Target, the relaxosome protein TraY: MKRFGTRSATGKMVKLKLPVDVESLLIEASERSGRSRSFEAVIRLKDHLHRYPKFNRTSNVYGKSLVKYLTMRLDDETNKLLIAAKNRSGWCKTDEAADRVMDHLIKFPDFYNSEIYREATEQR

Starting design, a 64-residue minibinder: SNPLEEESLAQLEAGLREAIRGHRRRMAGARESGEFTPEQMERLRRFLERSIRRIRARIRELNQ

This is the structural model for those sequences.
């Protein structure tokens, strides 16, 4: 029997520093989708890593005074992809993730459920 | 009184300068990538400008 959240958590915890305006976009998106803010960020990050493996990082432009923190739990695949991306870019893991989530929110104000995304990705 | 002070005016002004510099860099990078539609470019522009306006408003508030 499959039970949501009934066993010890697996995956890597990653704390994001999100500019206030990015967090606002994330909150608005999560309210429309009905997902939690953390889950919204995770599925968008996963999609972005698959969609744009070679992503040109933009600078973190907002200074620390205007950031909010959000914790994500990444499965092993997503964590491996993120590490590969940060190693290629030369930036830290949290900045890589934050930039990718921000880019995703700008490009796709509304986004599919992670189950739907995974099925679409594997159709290749 | 509290050694963990609120963000100073100097910190906000430095952050504003970095935000303006980053705005220019982000817009140029987005343009060069070719990955943005005109609508997405305008959405990015409005988003970045909104952030700069927010920082400026904080600075004005502290100067009053």
């Amino acid at each position: 029997m499959k039970r949501f959240g009934t066993r010890s958590a697996t995956g890597k915890m990653v704390k994001l520093k999100l500019p206030v305006d990015v967090e606002s976009l994330l909150i608005e998106a999560s309210e429309r989708s009905g997902r939690s803010r953390s889950f919204e960020a995770v599925i968008r990050l996963k999609d972005h890593l698959h969609r744009y493996p070679k992503f040109n990082r933009t600078s973190n432009v907002y200074g620390k005074s205007l950031v909010k923190y959000l914790t994500m739990r990444l499965d092993d695949e997503t964590n491996k992809l993120l590490i590969a991306a940060k190693n290629r870019s030369g930036w830290c893991k949290t900045d890589e993730a934050a930039d990718r989530v921000m880019d995703h929110l700008i490009k796709f104000p509304d986004f599919y459920n992670s189950e739907i995304y995974r099925e679409a990705t594997e159709q290749r | 009184s509290n050694p963990l002070e609120e963000e100073s005016l100097a910190q906000l002004e430095a952050g504003l300068r970095e935000a303006i510099r980053g705005h220019r860099r982000r817009m140029a990078g987005a343009r060069e990538s070719g990955e943005f539609t005109p609508e997405q470019m305008e959405r990015l522009r409005r988003f970045l400008e909104r952030s700069i306006r927010r920082i400026r408003a904080r600075i004005r508030e502290l100067n009053q």

The site on TraY comprised a helical stretch from Val20 to Glu28, a loop and strand from Ser59 to Lys68, and a helix end from Met102 to Pro109. The binder met it with two helices, their connecting loop and its N-terminal segment. All structures and outcomes here are computed predictions, with no experimental test behind them. Each variant was made from, and compared with, the best design so far, which I call the baseline.

Variant R50N/S51N was predicted to lower affinity. On the binder's second helix, Ser51 had hydrogen-bonded to target Asp21, while Arg50 only grazed target Asp21 and Ser24. The variant could not be placed reliably. Disturbed bonding to Asp21 is a plausible cause, but the two changes cannot be separated.

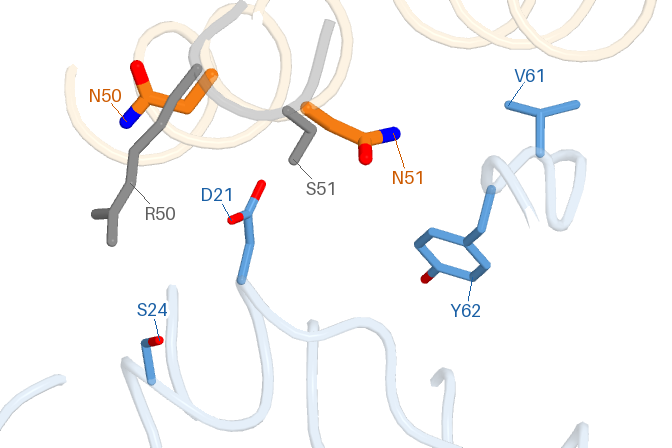
R50N and S51N near target Asp21 and Ser24, with old side chains gray, new ones orange and target residues blue. Each close-up shows one of several predicted models, with close polar atoms joined by dashes; only those that persist from model to model count as bonds in the text.

The E7L/R26G form gripped the target about as tightly in the model, and was not kept. Binder position 7 traded a hydrogen bond to target Ser65 for packing against target Leu66. Glycine at 26 gave up a salt bridge to target Asp99 and contact with target Met102, and the binder shifted. A hydrophobic gain may have offset those losses.

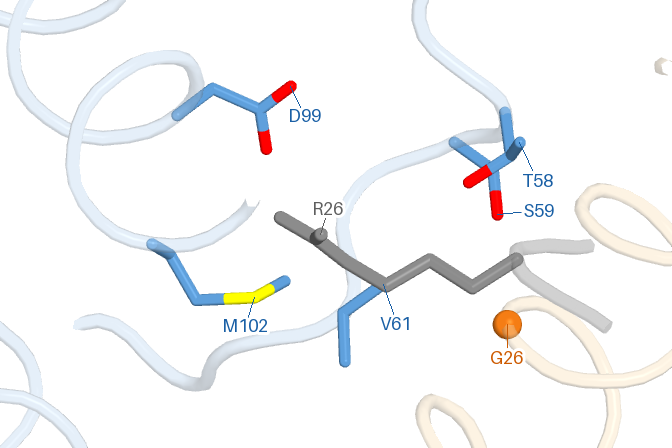
R26G with target Thr58, Ser59, Asp99 and Met102.

By the model's reckoning, A19L/R26Y was about as good a binder as the baseline, which stayed in place. On the first helix, Leu19 reached target Tyr62, which alanine had hardly touched. Tyr26 lay against target Arg57, Thr58 and Val61 instead of Asp99 and Met102, and binder Glu35 left target Tyr52. The exchanges apparently balanced out.

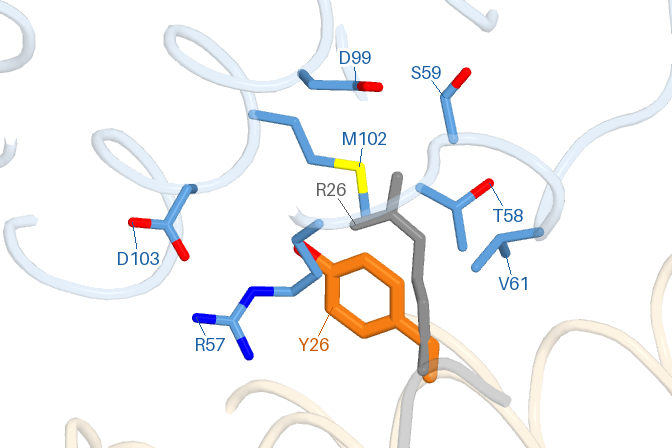
R26Y among target Arg57, Thr58, Val61, Asp99 and Met102.

For F36D/F47K, the predicted consequence for complex formation was a loss. Binder Phe36 had rested on target Lys107, and Phe47 had sat among target Asp21, Val22, Leu25, Met102 and Ile106. No dependable pose emerged. Charged groups are costly to strip of water, so either could have been a poor substitute for a packed ring.

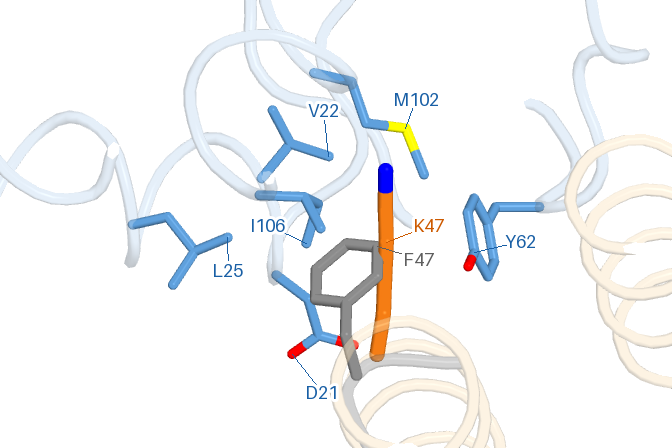
F47K laid onto the earlier pose, near target Val22, Leu25, Met102 and Ile106.

With R58N, the binder was expected to bind less tightly. Arg58, late in the second helix, had no persistent contact with TraY, and the variant's placement was uncertain. The contacts do not explain this result.

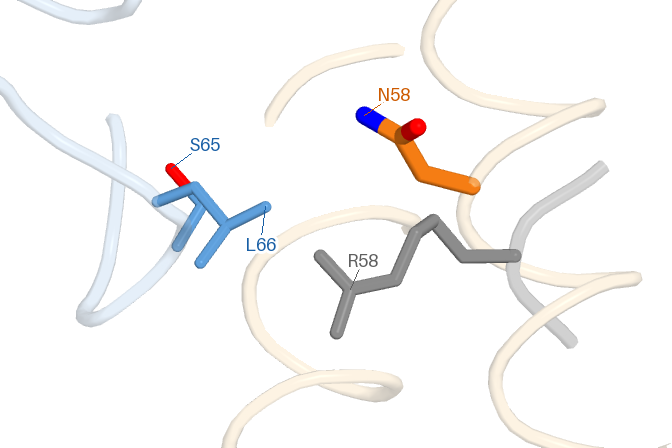
R58N with target Ser65 and Leu66.

Variant R50Y/S51R was computed to be affinity-lowering. The small binder serine that bonded to target Asp21 became a long arginine, next to a new aromatic ring, and no clear binding mode remained. Arginine can pair with aspartate, but there may have been too little room here. Tyr50 could also have been responsible.

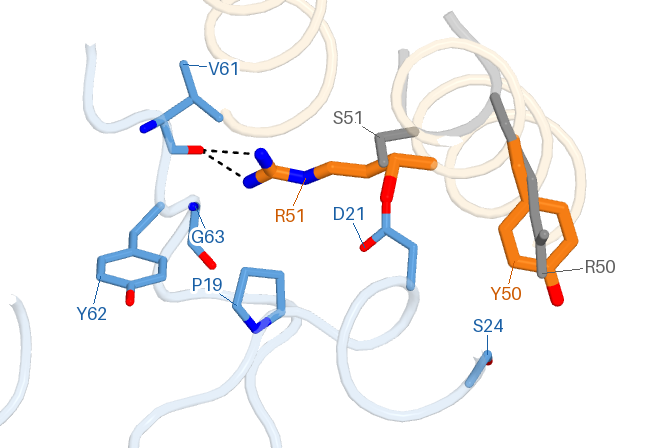
R50Y and S51R near target Asp21, Ser24 and Tyr62.

The F36L form was predicted to hold TraY less tightly. Phe36, in the binder's connecting loop, had packed against target Lys107, and the leucine version gave no trustworthy pose. Hydrophobicity alone seemed insufficient, perhaps because a flat ring offers a lysine side chain a broader surface.

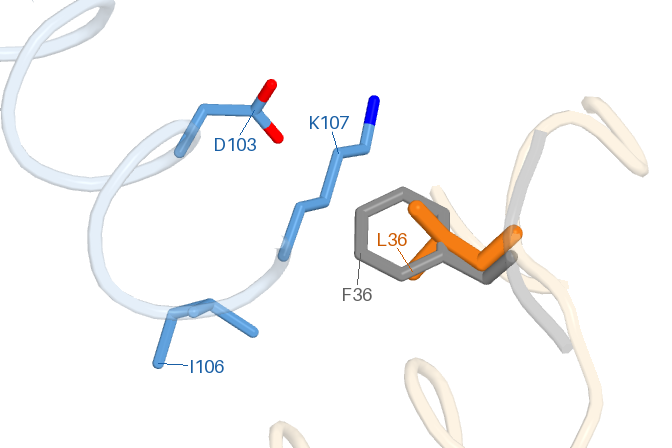
F36L laid onto the earlier pose, beside target Asp103, Ile106 and Lys107.

The model rated R26Y alone a stronger binder, and it became the baseline. Tyrosine gave up the salt bridge to target Asp99 but kept target Met102 and added Arg57 and Ser59, although binder Ile55 lost target Leu66. The ring's packing was apparently worth more than the charge pair. This also suggests that A19L had cancelled the benefit earlier.

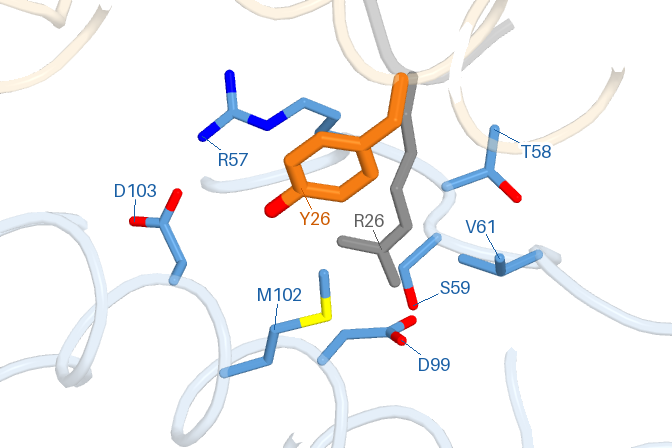
R26Y with target Arg57, Ser59, Asp99 and Met102.

Y26F/E35D brought a large predicted loss in complex formation, leaving no reliable pose. Binder position 26 lost its hydroxyl, and the acidic side chain at 35 became shorter. Glu35 had touched target Tyr52 and formed salt bridges with target Arg57 and Lys107, which aspartate may not reach. Neither change was tested alone.

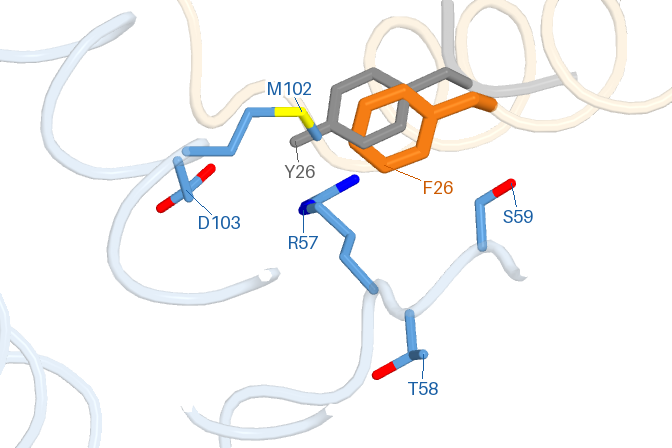
Y26F near target Arg57, Ser59 and Met102.

With E7F, the binder was expected to bind far more tightly, and the change was carried forward. Glu7, in the N-terminal loop, had only brushed target Lys64 in the baseline. Phenylalanine settled against target Val20, Leu66 and Lys68, whose aliphatic surfaces suit a nonpolar ring. Binder Glu6 also gained a salt bridge to target Lys68, and binder Leu12 met target Leu66, suggesting that the ring anchored this whole end.

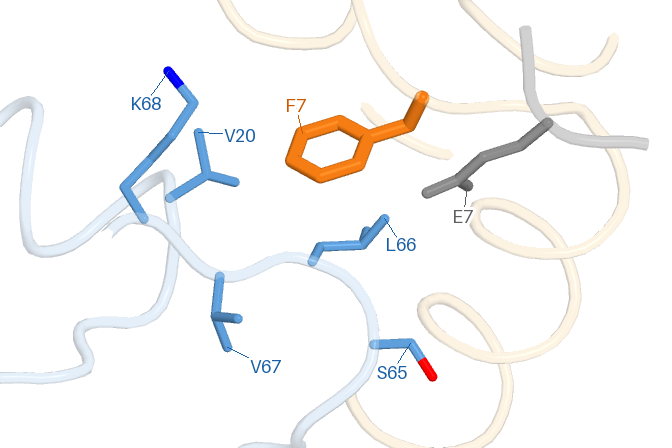
E7F with the old binder laid onto the new pose, by target Val20, Leu66 and Lys68.

Variant R43F came out as affinity-lowering in the model. On the second helix, Arg43 had hydrogen-bonded to the backbone of target Ile106 and leaned on target Pro109. A phenyl ring cannot donate that bond, and it only skimmed target Leu25 and Ile106. Binder Tyr26 and Phe36 picked up contact with Ile106, but binder Phe47 lost it.

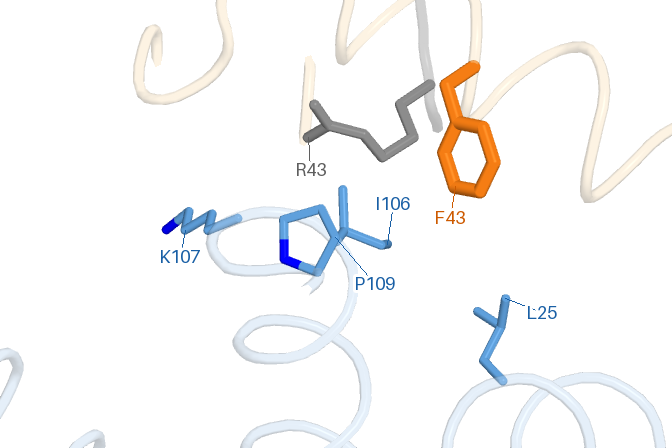
R43F beside target Leu25, Ile106 and Pro109.

The Y26H form had about the same predicted grip, so tyrosine stayed. Histidine preserved the contact with target Met102 and added target Val61. Binder Glu35 lost its salt bridge to target Arg57, but also its unfavorable closeness to target Asp103. Either polar ring seemed to serve at position 26.

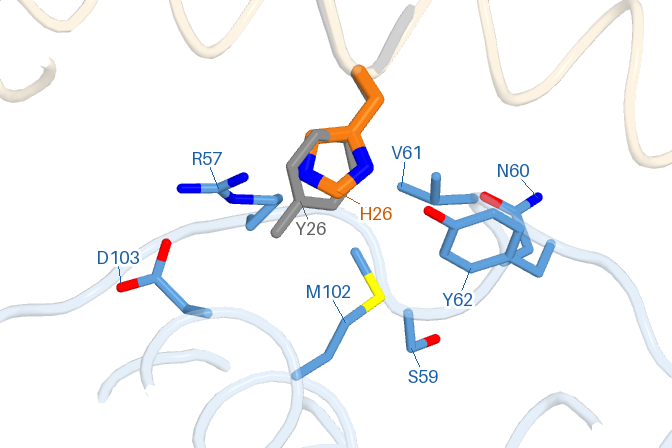
Y26H with target Arg57, Val61 and Met102.

As modelled, E6Q/A30E was a weaker binder than the baseline. Neutral Gln6 lost the salt bridge to target Lys68, while Glu30 on the first helix scarcely reached target Thr58. Binder Phe7 and Tyr26 also lost target Lys68 and Met102, respectively, and new packing around target Tyr62 did not compensate. The missing charge pair is a reasonable suspect, though it was not isolated.

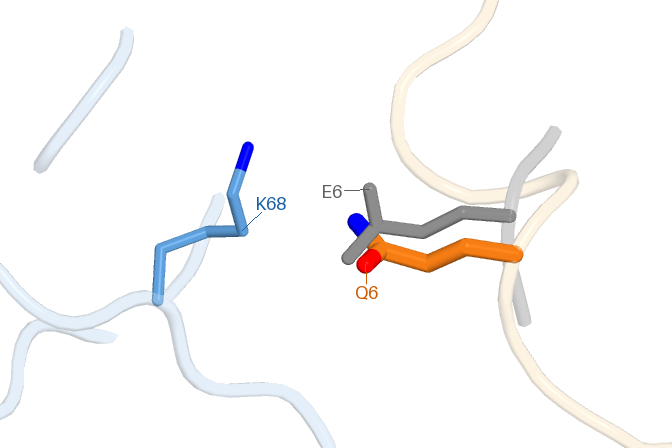
E6Q next to target Lys68.

E18D/R25M made little difference to predicted complex formation and was not kept. On the first helix, the shorter Asp18 retained hydrogen bonds to target Ser65 but lost target Gly63 and the Lys64 backbone. Met25 reached target Val61, where arginine had made no lasting contact, and binder Phe7 slipped off target Val20. These effects may have cancelled.

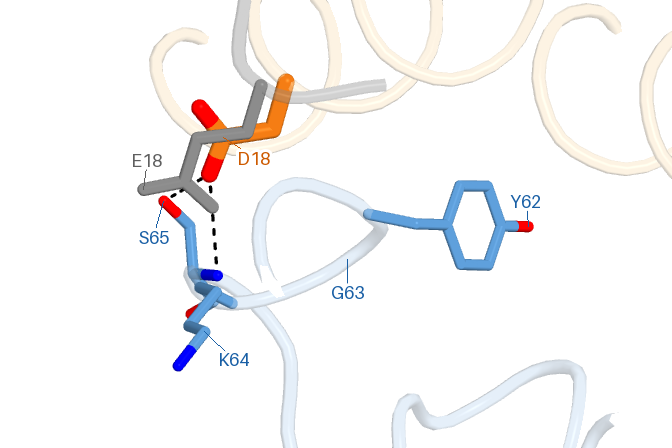
E18D beside target Gly63, Lys64 and Ser65.

With F7M/R50I, binding was expected to be far weaker, and the binder could not be confidently positioned. Flexible methionine replaced the ring lying against target Val20, Leu66 and Lys68. Binder Arg50 had no stable contact in this baseline, which points toward position 7, although isoleucine may also have unsettled the second helix.

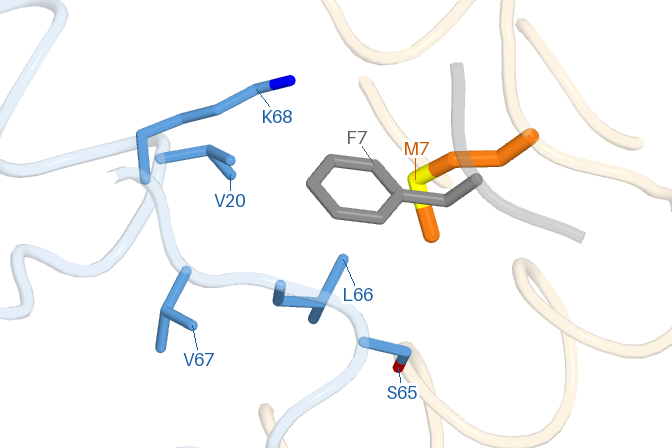
F7M among target Val20, Leu66 and Lys68.

Variant F7Q was predicted to lower affinity sharply. Polar glutamine held none of the ring's contacts, and the binder moved, taking its Glu6 off target Lys68 and its Leu12 off target Leu66. This single change undid the contacts gained with E7F, supporting the idea of an anchor.

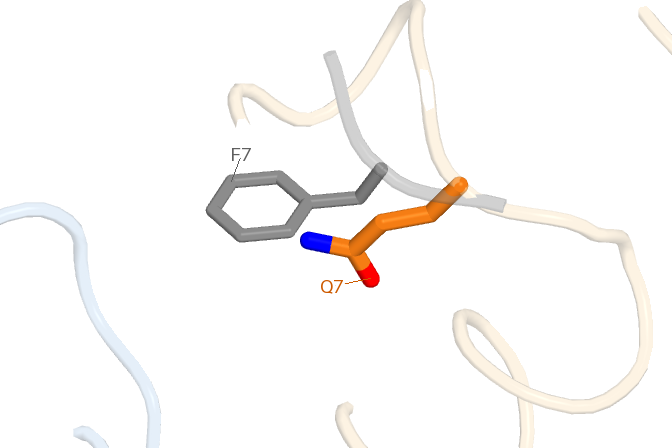
F7Q with the old binder laid onto the new pose and no target residue close enough to draw.

The Q40Y form gripped less tightly in the prediction. Gln40, early in the second helix, had hydrogen-bonded to the backbone of target Lys107. Tyrosine bonded to target Asp103 instead and packed against target Ile106 and Lys107. However, binder Glu35 lost its salt bridge to Lys107 and binder Phe47 lost Ile106, so the larger side chain may have displaced useful neighbors.

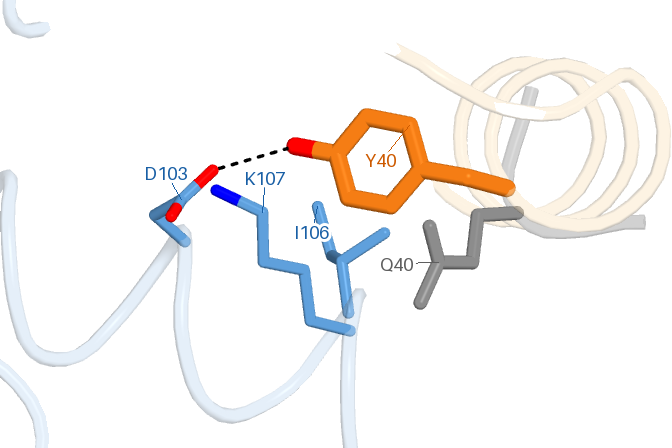
Q40Y with target Asp103, Ile106 and Lys107.

By the model's estimate, R25V/F36W was a stronger binder, and it became the baseline. Trp36 covered target Ile106 as well as Lys107, while Val25 only grazed target Ser59. Binder Glu18 and Tyr26 gained packing against target Lys64 and Tyr62, respectively, and binder Arg43 added a bond to the target Lys107 backbone. A benefit from the broader ring would fit the F36L result, but the credit belongs to the pair.

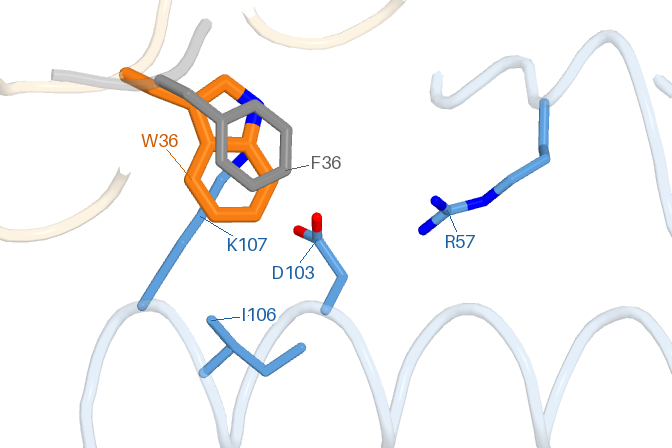
F36W near target Ile106 and Lys107.

For F47K, the computed consequence was a large loss in complex formation. Lysine formed a salt bridge with target Asp21 and a hydrogen bond with target Tyr62, and still touched Leu25 and Ile106. It lost the ring's contacts with target Val22 and Met102, however, and binder Arg50 lost its salt bridge to target Glu28. Polar bonds apparently could not replace filling this largely hydrophobic pocket.

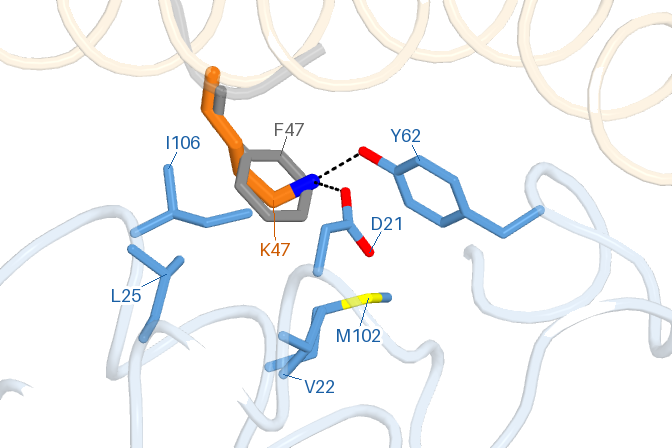
F47K among target Asp21, Val22, Leu25, Tyr62, Met102 and Ile106.

The best design carried E7F, R25V, R26Y and F36W. It was predicted to bind far better than the start, with a confidently modelled interface.

Final sequence: SNPLEEFSLAQLEAGLREAIRGHRVYMAGARESGEWTPEQMERLRRFLERSIRRIRARIRELNQ

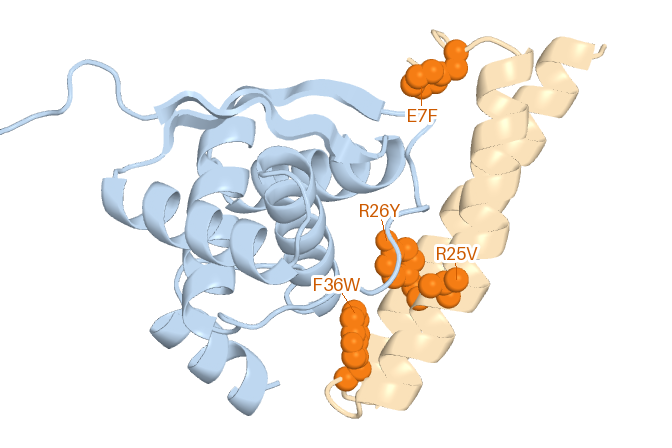
The final complex, with TraY pale blue, the binder pale orange and side chains that differ from the start as orange spheres.

For TraY, the predictions favored aromatic side chains spread across the site. The clearest cases were binder Phe7 against target Val20, Leu66 and Lys68, and binder Phe47 among target Val22, Leu25, Tyr62, Met102 and Ile106. They also favored tyrosine or histidine at binder position 26, over target Met102, and a broad ring at 36, against target Lys107.

Around those rings, the preferred designs kept well-placed polar groups: binder Glu6 for target Lys68, an acid at 18 for target Ser65, Gln40 and Arg43 at the target's Ile106 and Lys107 helix end, and Ser51 and Arg54 for target Asp21. The predictions argued against polar or charged replacements at 7 and 47, leucine at 36, rings at 40 or 43, and asparagine at 58. Added contacts were no guarantee of improvement when existing ones were lost in exchange.